Engineer: The target is a DinB-like domain-containing protein from Deinococcus, and the site is a mostly helical surface where hydrophobic residues lie among charged ones.

Target sequence: MNTQTFVADAFEQELSMFRSALDSVAAEEFAAPRLGHSPAWHALHIAEWLRLFALQDFGATYAHLGWEGSPWTASLCGTPLVTEQAGKTAILAELDRVGAEVVAQIRSLHDEQLIDMLRAPAAPTGERQRLAGLGMQLRHTAYHRGQLKLSLKDSA

Starting minibinder, 68 residues: PGFTDEDMALARIMFDIGVANGKSIDEIEEAARVIFSLKGLSDEAIDALLAALEEEVEARGYDVEANR

How do they meet?

Analyst: Binder helix 1 lies against target F6, L131, A132 and L138. Helix 2 also meets F6, along with target T3 and the stretch from D111 to I115. All structures here are computed, and each swap's effect is inferred from a prediction of the interface, not measured.

Engineer: With that design as the baseline, what do the binder swaps K23R and V34T do?

Analyst: K23, in the loop between the helices, touches target M1 and F6, and V34 in helix 2 touches target D111. The variant is predicted to bind far better and becomes the baseline. Those contacts persist, and R23 adds a salt bridge to target D9. Arginine's reach probably helps, though polar threonine may also suit D111.

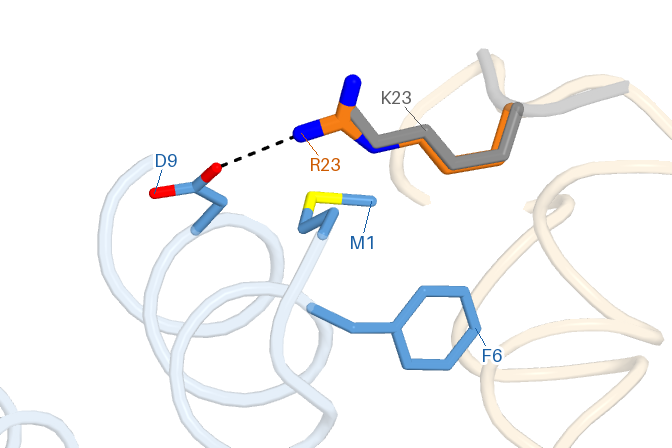
K23R beside target M1, F6 and D9, with the old side chain gray, the new one orange and target residues blue. Dashes in these pictures mark polar contacts in a single prediction; only those that persist from model to model count as bonds in the text.

Engineer: What about D16H and I35M?

Analyst: D16 in helix 1 forms a salt bridge with target R139, while I35 in helix 2 nestles among target T3, L114, I115 and L131. This variant ranks far lower. H16 has no stable partner and M35 keeps only L131, although binder N21 gains a hydrogen bond to target Q13. Losing either the charge pair or isoleucine's branched fit could be responsible.

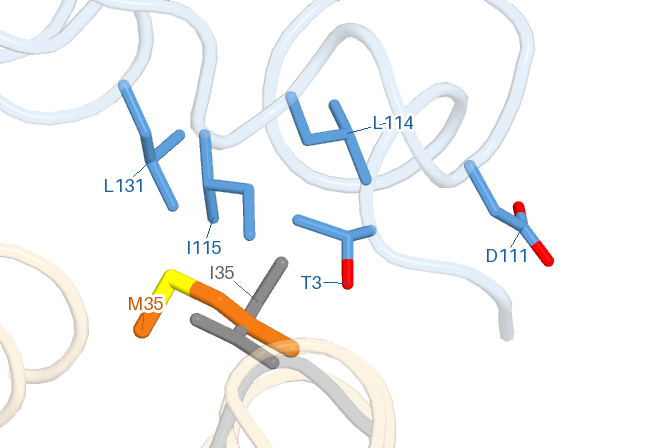
I35M with target T3, L114, I115 and L131.

Engineer: And R23E with A31S?

Analyst: R23 pairs with target D9. A31 in helix 2 sits against target T3 and F6, its backbone hydrogen-bonded to T3. Predicted binding is far worse, and the binder cannot be placed reliably. Glutamate would likely repel D9, and serine may be too polar beside F6.

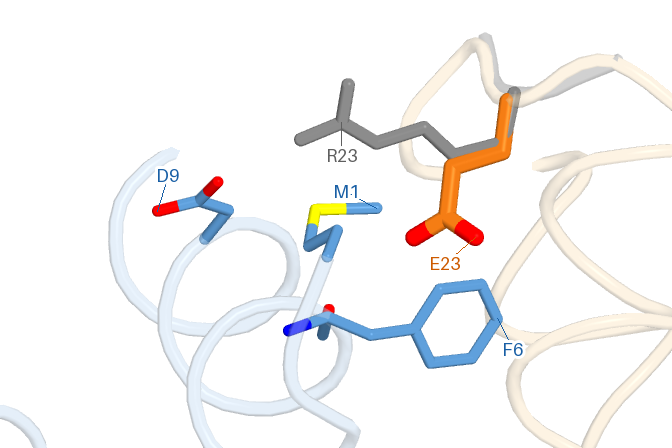
R23E laid onto the earlier design's pose, near target M1, F6 and D9.

Engineer: How do L10S and I28A fare?

Analyst: L10 in helix 1 rests on target L131 and A132, and I28 in helix 2 on target F6. The pair ranks far lower, with no dependable binding arrangement. Shrinking both side chains presumably strips hydrophobic cover from both patches.

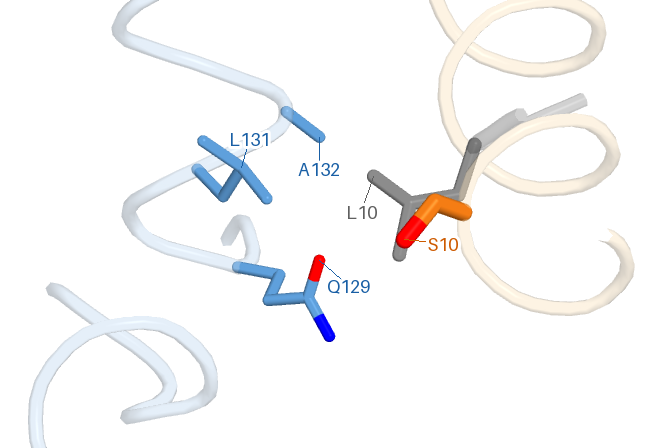
L10S with target Q129, L131 and A132.

Engineer: Suppose L10S comes with A20Q instead.

Analyst: L10 again starts on target L131 and A132, while A20 in helix 1 grazes target Q13. This is predicted to bind worse. Q20 hydrogen-bonds to target E14 and the backbone of target L138, but S10 only brushes target Q129. The new polar bonds apparently cannot repay the lost leucine packing.

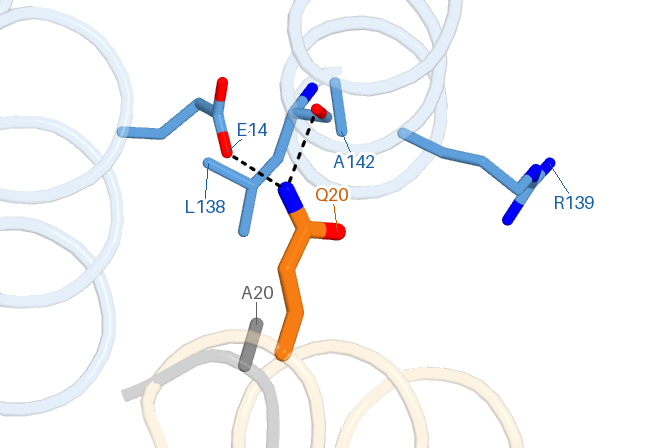
A20Q with target E14, L138, R139 and A142.

Engineer: What happens with E30K and A31R in helix 2?

Analyst: E30 skims target M1, and A31 lies close against target T3 and F6. The variant ranks far lower, and its placement is uncertain. Arginine probably cannot fit where alanine sits, though the charge reversal at position 30 may contribute.

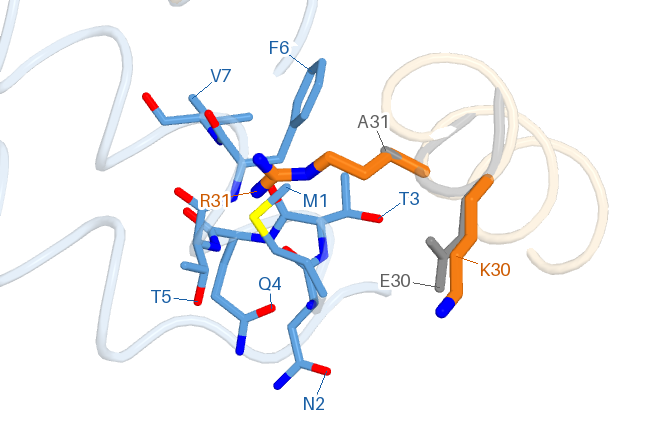
A31R and E30K laid onto the earlier design's pose, along target M1 through V7.

Engineer: And I13W with G18D in helix 1?

Analyst: I13 contacts target A132, and G18 just reaches target F6. Binding is expected to be far worse, and no trustworthy pose emerges. Tryptophan may be too bulky, and aspartate would bring a charge near an aromatic ring where glycine needs almost no room.

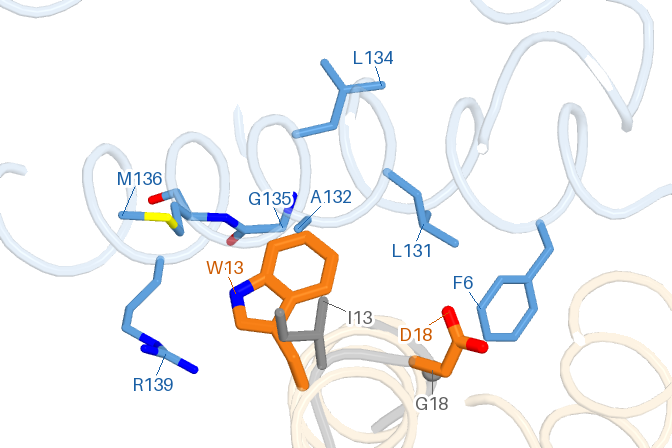
I13W and G18D laid onto the earlier design's pose, near target F6, L131, A132 and G135.

Engineer: What do E30Y and K39E give?

Analyst: E30 has only its glancing contact with target M1, while K39 in helix 2 leans on target I115. This ranks far lower. Y30 stays marginal, and E39 trades I115 for a hydrogen bond to target Q129. Lysine's long carbon chain may supply useful packing, and extra negative charge may be unwelcome on a helix facing target D111 and E112.

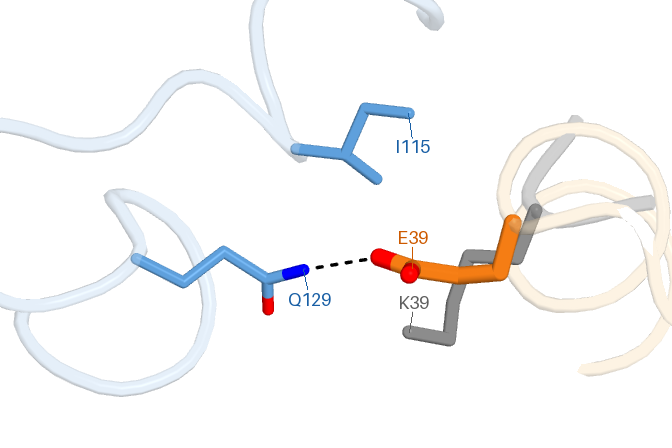
K39E with target I115 and Q129.

Engineer: How about N21Q and R23K?

Analyst: N21 in helix 1 touches target D9 and A10, and R23 spans target M1, F6 and D9. The variant is predicted to bind far worse. Q21 adds a hydrogen bond to target Q13, but K23 keeps only M1. Binder I28 also leaves F6, and binder A31 loses its bond to target T3, suggesting that the loosening spreads beyond the lost salt bridge.

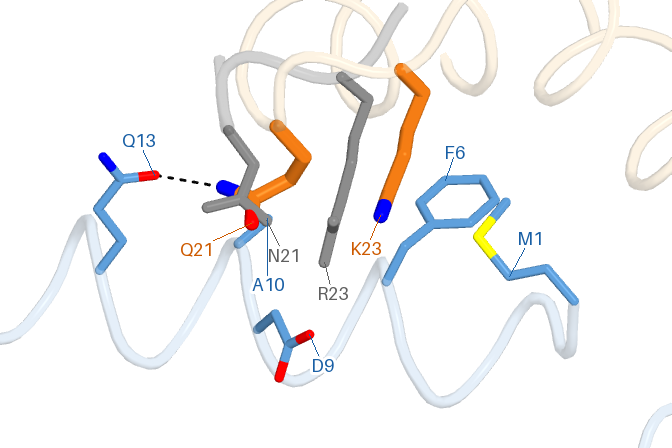
N21Q and R23K with target M1, F6, D9, A10 and Q13.

Engineer: And two methionines, L10M and R23M?

Analyst: L10 covers target L131 and A132, and R23 holds target M1, F6 and D9. The result ranks far lower. M10 keeps its partners and adds target Q129, while M23 retains only F6, and binder N21 shifts from target D9 and A10 to F6. The likeliest cost is that a neutral side chain cannot form the salt bridge.

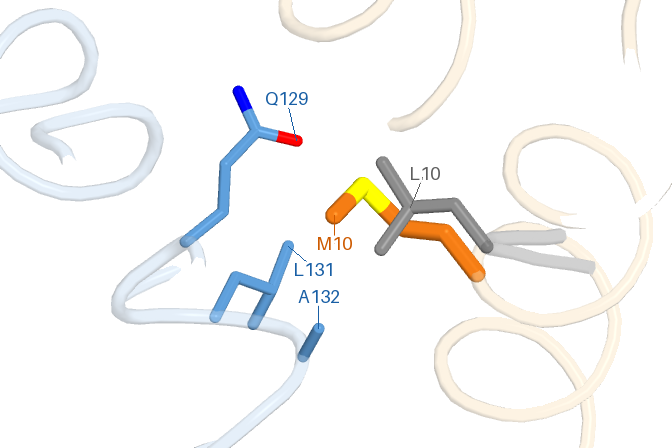
L10M with target Q129, L131 and A132.

Engineer: What about D16E and I17M in helix 1?

Analyst: D16 pairs with target R139, and I17 touches target F6, G135 and L138. This is predicted to bind better, so both swaps join the baseline. E16 preserves the salt bridge, and M17 gives up G135 but adds target V7, A10 and L131. The binder backbone gains a bond from A20 to target Q13 and loses the one from A31 to target T3. Flexible methionine plausibly fills this hydrophobic patch more fully, though neither swap appears alone.

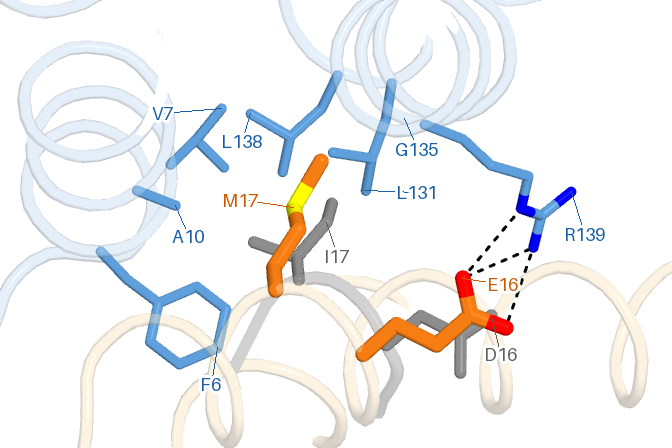
I17M and D16E with target F6, V7, A10, L131, L138 and R139.

Engineer: From there, what do R23K and I35V do?

Analyst: R23 meets target M1, F6 and D9, and I35 meets target T3, L114 and L131. The variant ranks lower. K23 keeps the packing without the salt bridge, V35 reaches only L131, and binder I13 slips off target A132. Both replacements seem too short for their jobs.

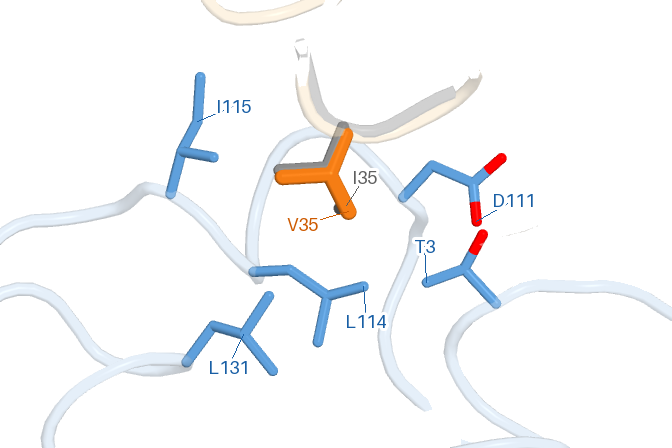
I35V with target T3, L114, I115 and L131.

Engineer: And L10V with R23M?

Analyst: L10 lies on target L131 and A132, and R23 on target M1 and F6 while pairing with D9. Modelled binding is far worse. Both new residues keep the hydrophobic partners, but the salt bridge disappears, as does binder A20's bond to target Q13. That again points to arginine, without clearing valine.

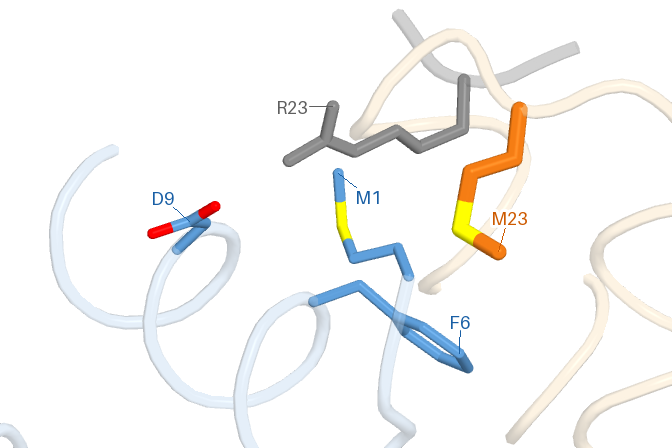
R23M with target M1, F6 and D9.

Engineer: How do I13L and L38Y compare?

Analyst: I13 sits on target A132, and L38 in helix 2 on target D111 and E112. They rank far lower, leaving no reliable contacts to read. Tyrosine may crowd the target, or leucine's different branching may fit poorly at position 13.

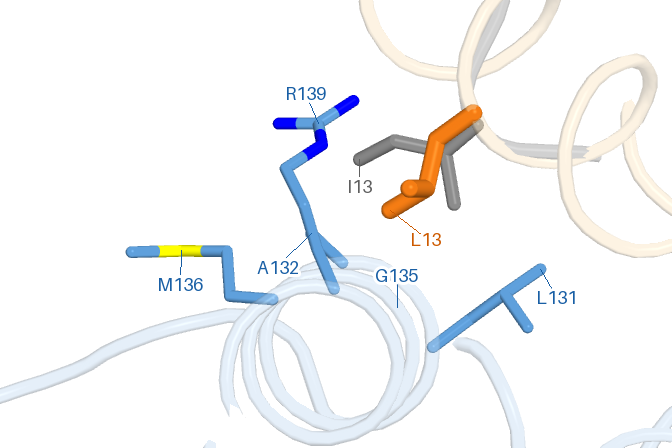
I13L laid onto the earlier design's pose, near target L131, A132 and G135.

Engineer: What of L10A and I28S?

Analyst: L10 contacts target L131 and A132, and I28 contacts target F6. This variant is predicted to bind far worse and finds no convincing position. As with L10S and I28A, two small side chains probably bury too little hydrophobic surface.

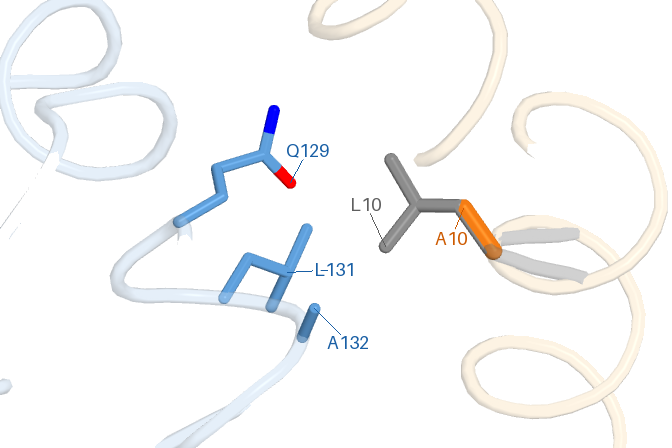
L10A laid onto the earlier design's pose, near target Q129, L131 and A132.

Engineer: And L10Y with M14I?

Analyst: L10 rests on target L131 and A132, while M14, a helical turn along, bridges target F6 and L131. The pair ranks far lower. Y10 leaves L131 and hydrogen-bonds to target Q129, while I14 keeps both partners. Uncovering L131 may hurt, but the contacts don't fully explain so large a drop.

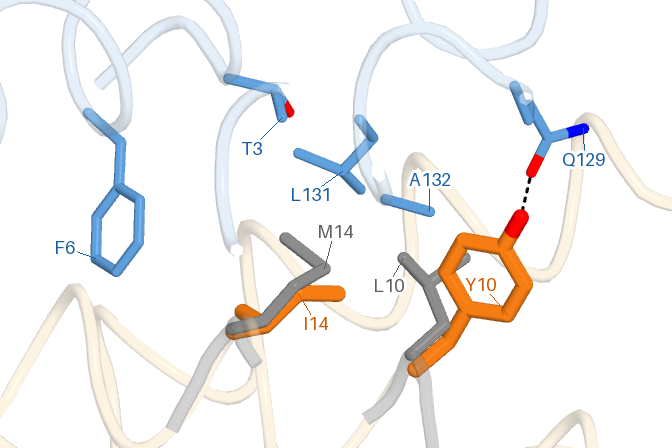
L10Y and M14I with target F6, Q129, L131 and A132.

Engineer: What happens with I28V and L38V?

Analyst: I28 touches target F6, and L38 touches target D111 and E112. The variant ranks higher and becomes the baseline. V28 still reaches F6, and V38 adds target I115. Binder A31 regains its backbone bond to target T3, although binder M17 loses target L131. Trimming these side chains while keeping them hydrophobic may let helix 2 settle closer.

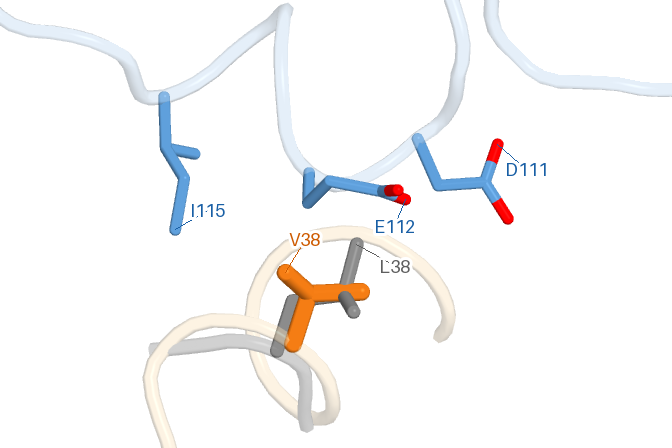
L38V with target D111, E112 and I115.

Engineer: Which design ranks highest overall?

Analyst: That one, which is predicted to bind far better than the start. It carries D16E, M17 from I17M, K23R, I28V, V34T and L38V.

Final sequence: PGFTDEDMALARIMFEMGVANGRSIDEVEEAARTIFSVKGLSDEAIDALLAALEEEVEARGYDVEANR

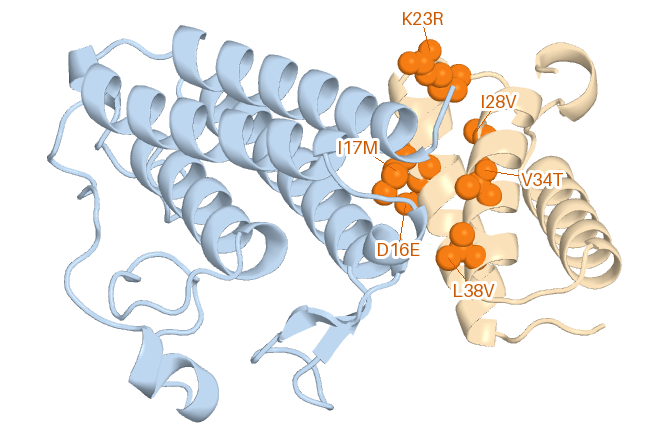
The whole final complex, with the target pale blue, the binder pale orange and side chains that differ from the start as orange spheres.

Engineer: So what does this target want from a binder?

Analyst: The swaps all come in pairs, so individual preferences are inferences. The predictions favor hydrophobic cover over target F6, L131 and their neighbors, supplied by binder L10, I13, M14, M17, V28 and I35. Around it they favor two salt bridges: arginine at binder position 23 for target D9, and an acidic residue at 16 for target R139. On helix 2, they favor a small alanine at 31 against target T3, threonine at 34 by target D111, and valine at 38 and lysine at 39 against target I115.

They disfavor replacing binder R23, even with lysine, reshaping L10 or I35, making positions 10 and 28 both tiny, and putting bulk or charge at 18 or 31. New hydrogen bonds at the rim do not appear to make up for lost hydrophobic packing or a broken salt bridge.